Client: A proline set within a helix is the most distinctive residue of the site on our target, a DNA-binding helix-turn-helix protein from Kingella. The binder is a nanobody.

Target sequence: MTTPTPPTPKQPRATKNKTTLSAQQRSAFRNQILRELWQGKLTQGQALKRLRIEMLGLKQAQFAKLVGISLPSLSNVENDRVVSVELINKAFKPFGVALSLVPMRFDEMEAMF

Starting binder: QLQLQESGPGLVKPSETLSLTCTVSGGSIDLGIYFWGWIRQPPGKGLEWIGHIFNDYLTKYNPSLENRVTISVDTSKNQFSLKLSSVTAADTAVYYCARMFIDDDADLVIDYRGQGTLVTVSS

Here is the predicted structure of the unmutated complex.
């Protein structure tokens, strides 16, 4: 037996939305966190946790459901445990980034753009 | 305040593509914790989730429809859309657009829904 169909969304009810950042504010904040990650000031797990909490305001259970991974898997990503590239890419997908191979030489990378 | 309104043809021929647009007013479809999606109700049946999109690129579709459905967002027009290809009479339904979010209990919840638009698939 398979359960391929997600549940029908529940009836609307009152919500307490904890964050109302504009698209520009969200993009600027995301870019700040990603720059800190690229600079080595944050680990991948630290960056994900900050994006989840500071940008989205979601608890781990809410975020795990958003990206379609288990709560233990999300915990592993946020604590910098060894996980698959697929899992990392799922976790970062809401923020518009994914792991990729890039040239190690700057001049070769610059020539591609 | 926030309002969602479906628009598109009410009659679609078999094998063609059903195309609907949801226009959002009284608020922005900016990125946040919200999903923008489509549900439908065939005559005499319950509601059926079609799919939703988060951050204009993270889509999830009902597996029974996923080969035929595309949901997209146009933030410049504050609209999102549904395309359902290769329609048959089984796709006749009232189609609703909706805003959704994941609540504190990790359930997906609709907080705003359009009035609905009937789409009939007929020759």
């Amino acid at each position: 037996m398979t359960t391929p169909t997600p549940p029908t969304p529940k009836q609307p009810r009152a919500t307490k939305n904890k964050t109302t950042l504009s698209a520009q504010q969200r993009s600027a904040f995301r870019n700040q966190i990603l720059r800190e990650l690229w600079q080595g000031k944050l680990t991948q797990g630290q960056a994900l946790k900050r994006l989840r909490i500071e940008m989205l305001g979601l608890k781990q259970a809410q975020f795990a459901k958003l990206v379609g991974i288990s709560l233990p898997s999300l915990s592993n990503v946020e604590n910098d445990r060894v996980v698959s590239v697929e899992l990392i890419n799922k976790a970062f997908k809401p923020f518009g980034v994914a792991l990729s191979l890039v040239p190690m030489r700057f001049d070769e990378m610059e020539a591609m753009f | 305040q926030l309002q969602l309104q479906e628009s598109g043809p009410g009659l679609v021929k078999p094998s063609e593509t059903l195309s609907l647009t949801c226009t959002v007013s009284g608020g922005s479809i900016d990125l946040g914790i919200y999903f923008w999606g489509w549900i439908r109700q065939p005559p005499g049946k319950g509601l059926e989730w079609i799919g939703h999109i988060f951050n204009d690129y993270l889509t999830k579709y009902n597996p029974s429809l996923e080969n035929r459905v595309t949901i997209s967002v146009d933030t410049s027009k504050n609209q999102f859309s549904l395309k359902l290809s290769s329609v048959t009479a089984a796709d006749t339904a009232v189609y609703y657009c909706a805003r959704m979010f994941i609540d504190d209990d990790a359930d997906l919840v609709i907080d705003y829904r359009g009035q609905g638009t009937l789409v009939t698939v007929s020759s």

Consultant: Every structure and binding effect we discuss is predicted by computation, not measured. Numbering runs sequentially along each chain, with no antibody scheme. Each step mutates the parent sequence, meaning the best binder so far.

Client: Will the target be bound less tightly after G32V/Y57N/V109D?

Consultant: Yes, less tightly, by prediction. The mutations add bulk to CDR1, remove a ring from CDR2 and put a charge in CDR3. Neither this variant nor the starting binder docks convincingly, so contacts cannot explain the loss.

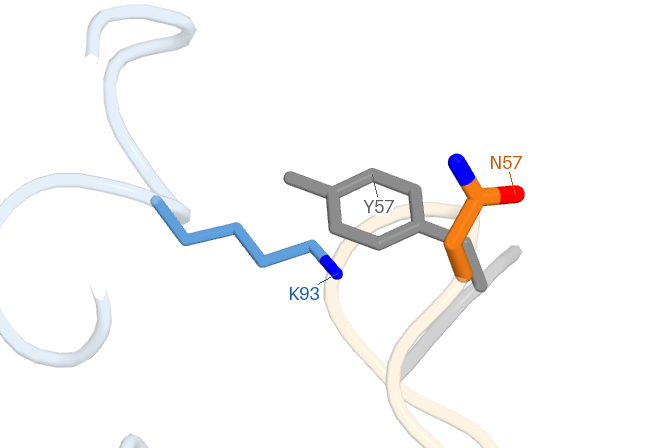
Y57N near target Lys93, with the old binder laid onto the new pose, the old side chain gray, the new one orange and the target blue. Dashes in these pictures mark polar contacts in a single prediction; the discussion ignores those that don't recur across predictions.

Client: We are deciding what to keep, so should M100F bind worse than the parent sequence?

Consultant: No, it is expected to bind about the same. Swapping flexible methionine for an aromatic ring in CDR3 leaves the binder's placement unresolved, and Met100 stays.

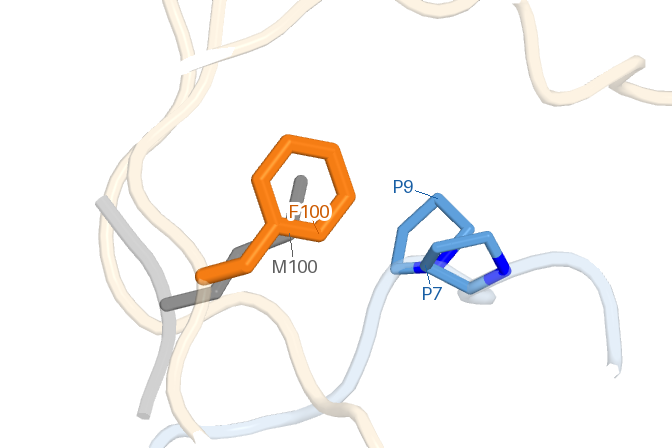
M100F beside target Pro7 and Pro9.

Client: What is the net effect of G32W/M100W/A106W?

Consultant: A net loss in predicted binding. Tryptophans in CDR1 and CDR3 offer plenty of hydrophobic surface, yet no reliable complex emerges. We keep the starting sequence.

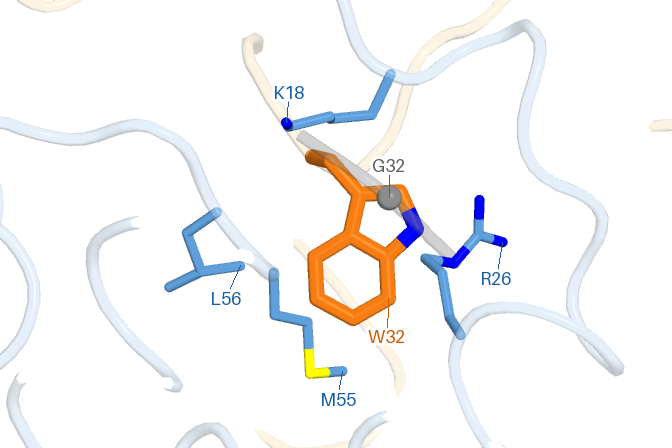
G32W among target Lys18, Arg26, Met55 and Leu56.

Client: Will the target be held less tightly after K60F/D103N/A106D?

Consultant: Yes, computed binding is weaker. CDR2 trades a positive charge for a ring, while CDR3 loses one acid and gains another. There is still no dependable interface to show why.

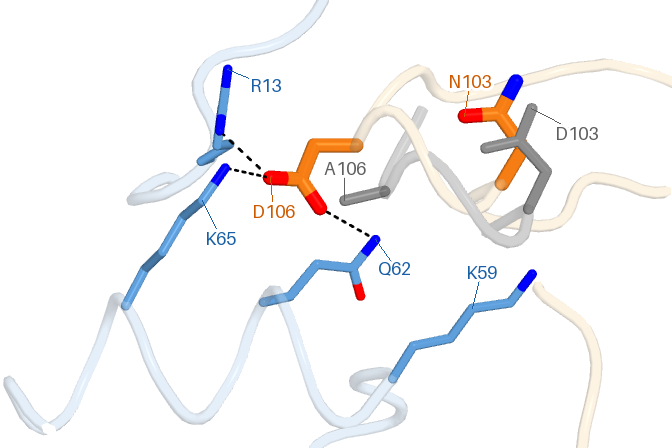
A106D and D103N near target Arg13, Lys59, Gln62 and Lys65, with the old binder laid onto the new pose.

Client: Should G32F/I33V/F101Y bind worse than the parent sequence?

Consultant: No, it is predicted to bind better, and it becomes the parent sequence. A defined complex now appears. In CDR1, Phe32 rests against target Arg26, Met55 and Leu56, while Val33 grazes target Asn17 and Arg26. In CDR3, Tyr101 lies against target Lys16. A phenyl ring plausibly suits that methionine and leucine patch, but no mutation is tested alone.

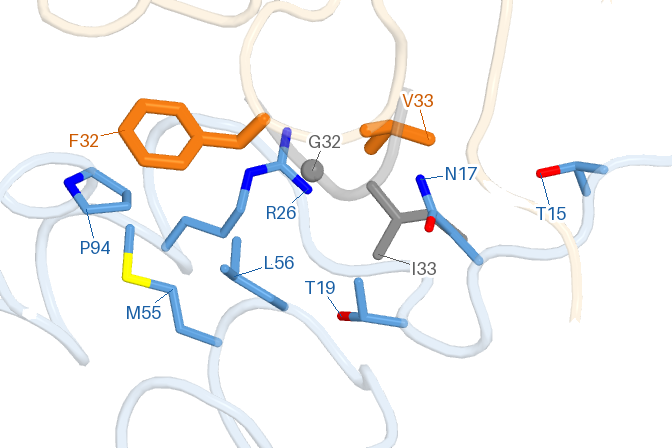
G32F and I33V with target Asn17, Arg26, Met55 and Leu56.

Client: What is the net effect of altering that sequence with N55M/I110F/D111E?

Consultant: A large predicted loss. Beforehand, binder Asn55 hydrogen-bonds to the backbone of target Pro94, binder Ile110 leans on target Pro7, and binder Asp111 just reaches target Arg13. Afterward, the docking is uncertain. Methionine's side chain cannot donate that hydrogen bond, which may contribute.

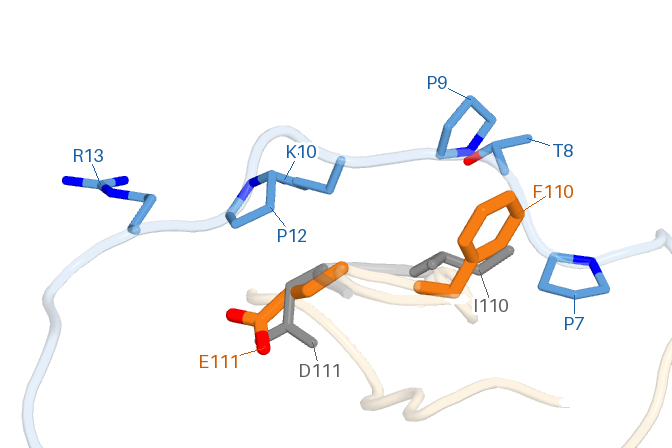
I110F and D111E along target Pro7, Lys10, Pro12 and Arg13.

Client: Will binding be less tight after V33L/Y57T/L58V?

Consultant: Yes, far less tight in the model, with no settled complex. In the parent sequence, CDR2's Tyr57 covers target Lys93, Phe95 and Gly96, and its neighbor Leu58 meets target Leu66, Lys93 and Pro94. Shorter, beta-branched side chains may not span that surface, although enlarging binder Val33 could also matter.

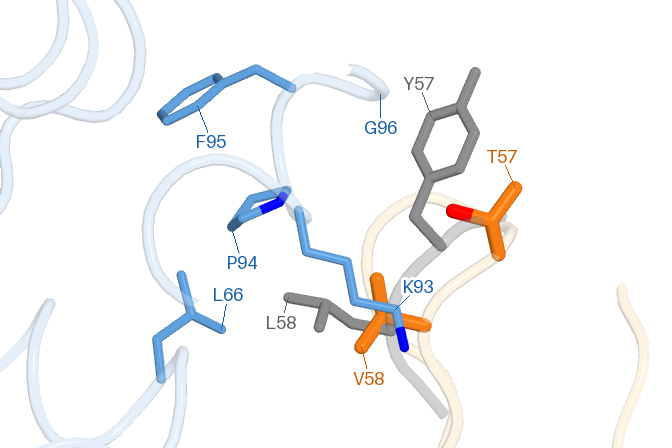
Y57T and L58V laid onto the earlier pose, near target Leu66, Lys93, Pro94, Phe95 and Gly96.

Client: Should we expect Y34H/F35L/D103S to bind worse than the parent sequence?

Consultant: No, the prediction is far better, and all three mutations carry forward. In CDR1, His34 gives up tyrosine's faint contacts with target Thr15 and Asn17, and Leu35 only brushes target Leu66, where phenylalanine sits snugly. Binder Ser103 keeps the backbone hydrogen bond to target Gln62.

Elsewhere, binder Phe54 gains contact with target Pro94, while binder Asp30 loses its salt bridge to target Arg26 and binder Ala106 its backbone hydrogen bond to target Lys65. Smaller CDR1 side chains might let CDR2 seat better, but the contacts do not readily explain so large a gain.

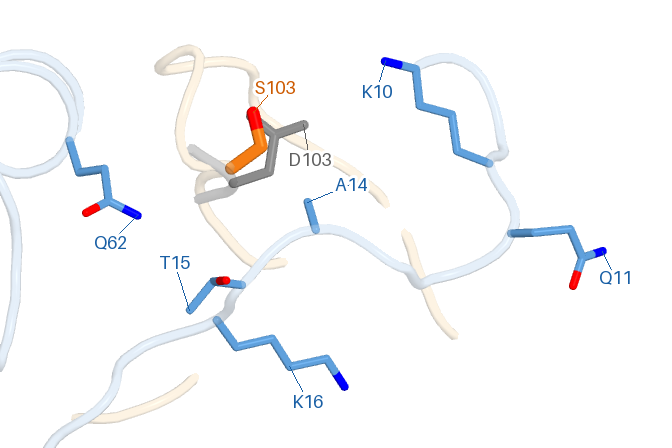
D103S with target Lys10, Gln11, Lys16 and Gln62.

Client: What does H34Q/F54M/N55F do to binding overall?

Consultant: It brings a large computed loss. Binder position 34 makes no lasting contact either way. Binder Phe54 spans target Leu56, Leu66 and Pro94, whereas methionine retains only Leu66. Binder Phe55 touches target Pro94 but lacks asparagine's hydrogen bond. Binder Tyr57 now bonds to that backbone and leaves target Phe95. New contacts from binder Phe32 to target Thr19 and binder Ile39 to target Pro7 apparently cannot compensate.

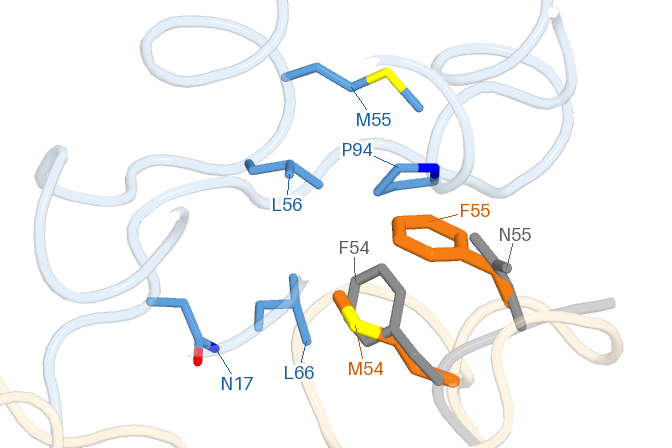
F54M and N55F facing target Leu56, Leu66 and Pro94.

Client: Will the target be bound less tightly after F32G/H34Y/Y57G?

Consultant: Yes, much less tightly, and the predicted complex becomes unreliable. Glycines remove the binder's Phe32 ring from target Arg26 and Met55, and its Tyr57 ring from target Pro94, Phe95 and Gly96, along with a hydrogen bond to target Arg30. Lost packing is a likely cause, though the restored binder Tyr34 may share responsibility.

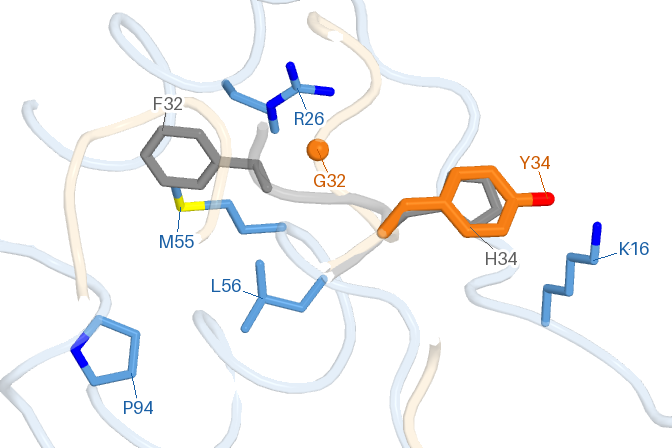
F32G and H34Y laid onto the earlier pose, near target Lys16, Arg26, Met55 and Leu56.

Client: In choosing what to keep, should I expect Y101R to bind worse?

Consultant: Yes, it is modelled as worse than the parent sequence. Binder Tyr101 lies against target Lys16, while arginine finds no stable partner. A positive charge may be unwelcome beside this basic stretch of the target.

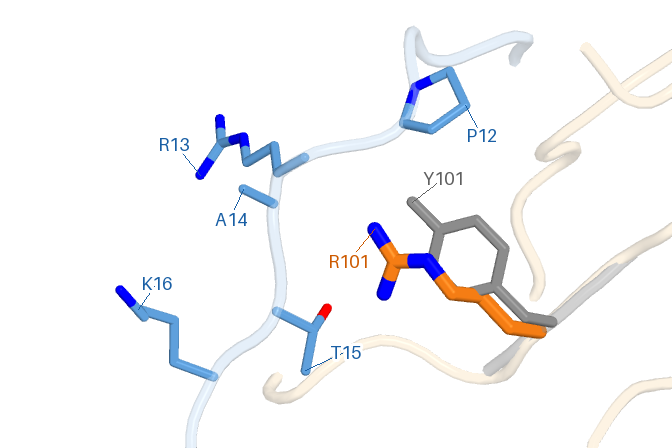
Y101R beside the target stretch from Pro12 to Lys16.

Client: What is the net effect of F54N/L58Y/I102V?

Consultant: A large loss in predicted binding, with no trustworthy docking. Binder Phe54, Leu58 and Ile102 all converge on target Leu66 beforehand. The isoleucine also contacts target Lys65 and Gln62, making a backbone hydrogen bond to the latter. Making the first polar, the second larger and the third shorter probably disrupts this hydrophobic cluster.

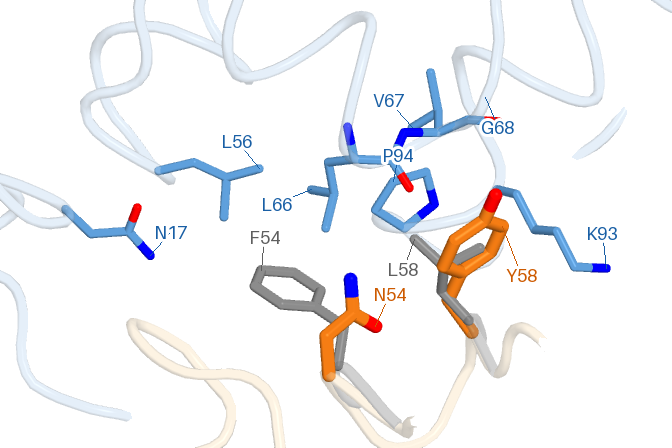
L58Y and F54N laid onto the earlier pose, near target Leu56, Leu66, Lys93 and Pro94.

Client: Will the target be held less tightly after V33A/S103D/D104S?

Consultant: Yes, far less tightly, by prediction. In the parent sequence, Val33 and Ser103 make backbone hydrogen bonds to target Asn17 and Gln62 respectively, and binder Asp104 skims target Lys59 and Gln62. The variant has no clear placement. Backbone bonds can survive side-chain changes, so the cause remains unclear.

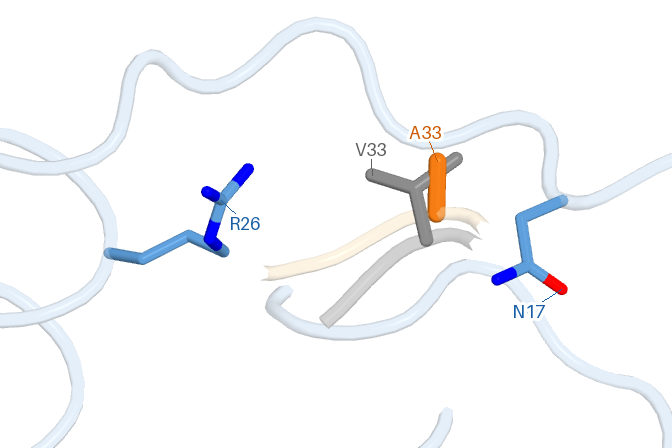
V33A laid onto the earlier pose, near target Asn17 and Arg26.

Client: Should the L108F variant bind worse than the parent sequence?

Consultant: Yes, it is expected to bind worse. Leu108 in CDR3 sits against target Pro7, whereas phenylalanine meets target Lys65 instead. Leucine's smaller, branched shape seems to fit this spot better than a flat ring.

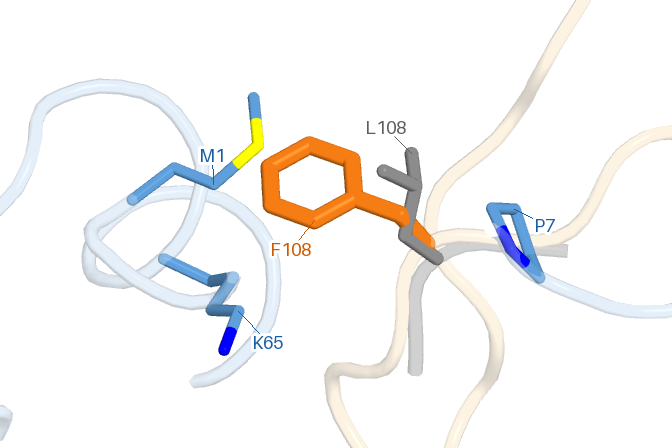
L108F with target Met1, Pro7 and Lys65.

Client: What is the net effect when the parent sequence receives K60E?

Consultant: Essentially none is predicted, so Lys60 stays. This CDR2 lysine only grazes target Lys65, Leu66 and Gly68, and glutamate forms no persistent contact despite the nearby positive charge. Binder Tyr101 also leaves target Lys16, suggesting that contact is dispensable.

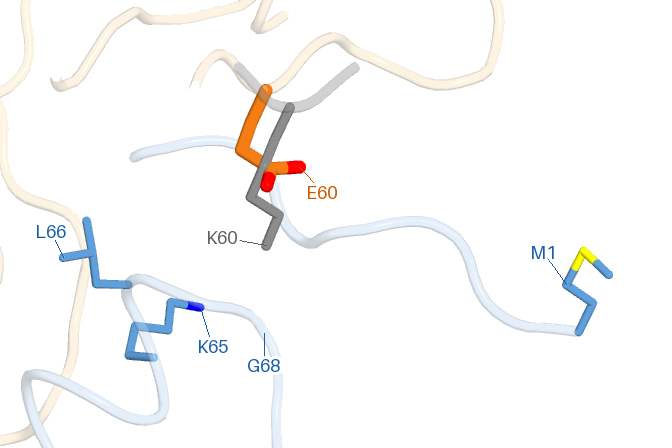
K60E near target Lys65, Leu66 and Gly68.

Client: Will binding be less tight after N55Y?

Consultant: Yes, computed binding is far weaker. Binder Asn55 hydrogen-bonds to the backbone of target Pro94, which tyrosine merely brushes. Binder Leu58 also shifts from target Pro94 to Val67. This single mutation isolates the position, and a need for a compact hydrogen-bond donor would fit the methionine and phenylalanine variants too.

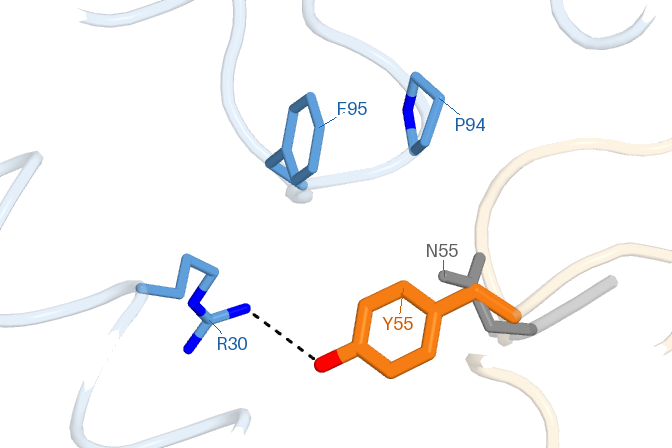
N55Y with target Arg30, Pro94 and Phe95.

Client: May I ask whether I110V should bind worse than the parent sequence?

Consultant: No, about the same in the model, and Ile110 stays. The shorter valine loses touch with target Pro7, as does binder Leu108, so neither contact appears essential.

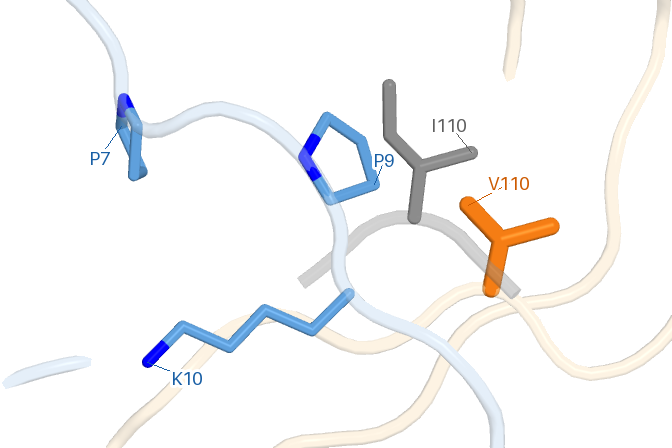
I110V near target Pro7, Pro9 and Lys10.

Client: What is the net effect of D56E?

Consultant: A net gain in predicted binding, so the mutation is kept. Glutamate preserves the charge and lengthens this CDR2 side chain by one carbon. Neither acid holds a contact with the target, and binder Tyr101 parts from target Lys16. The contacts do not explain the improvement.

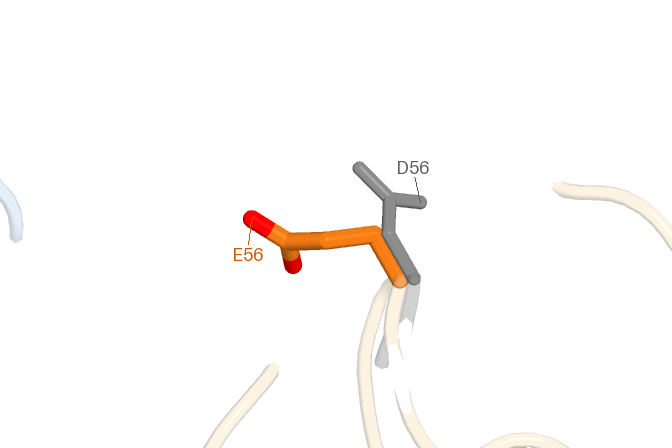
D56E, with no target residue close enough to be drawn.

Client: Which design comes out best overall?

Consultant: The one carrying G32F/I33V/Y34H/F35L/D56E/F101Y/D103S. It is predicted to bind far better than the starting nanobody, with a confidently modelled interface.

Final binder: QLQLQESGPGLVKPSETLSLTCTVSGGSIDLFVHLWGWIRQPPGKGLEWIGHIFNEYLTKYNPSLENRVTISVDTSKNQFSLKLSSVTAADTAVYYCARMYISDDADLVIDYRGQGTLVTVSS

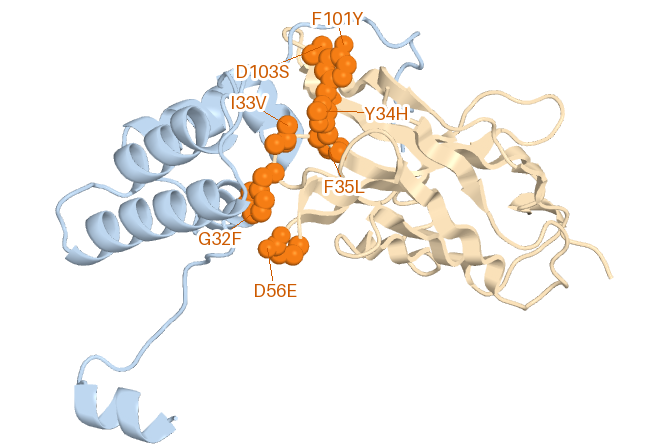
The whole final complex, with the target pale blue, the binder pale orange and side chains that differ from the start as orange spheres.

Client: What does this target want from a binder?

Consultant: The predictions favor hydrophobic cover over target Met55, Leu56, Leu66 and Pro94. The binder supplies it with aromatic Phe32, Phe54 and Tyr57 and aliphatic Leu58 and Ile102, although the evidence for each comes from combined mutations. The clearest individual preference is for binder Asn55, a small polar side chain bonded to the backbone of target Pro94.

The target's proline-rich loop provides another surface. Binder Trp49, Met100, Leu108 and Ile110 surround target Pro7, the last two also pair backbone to backbone with target Thr8, and binder Asp111 and Tyr112 meet target Pro12. On the binder, the predictions prefer leucine to phenylalanine at 108 and tolerate valine at 110. They also favor Glu56 and the combination of His34, Leu35 and Ser103, for less evident reasons.

They argue against bulky replacements for binder Asn55, arginine at binder position 101, and combinations that strip the rings from binder positions 32, 54 or 57.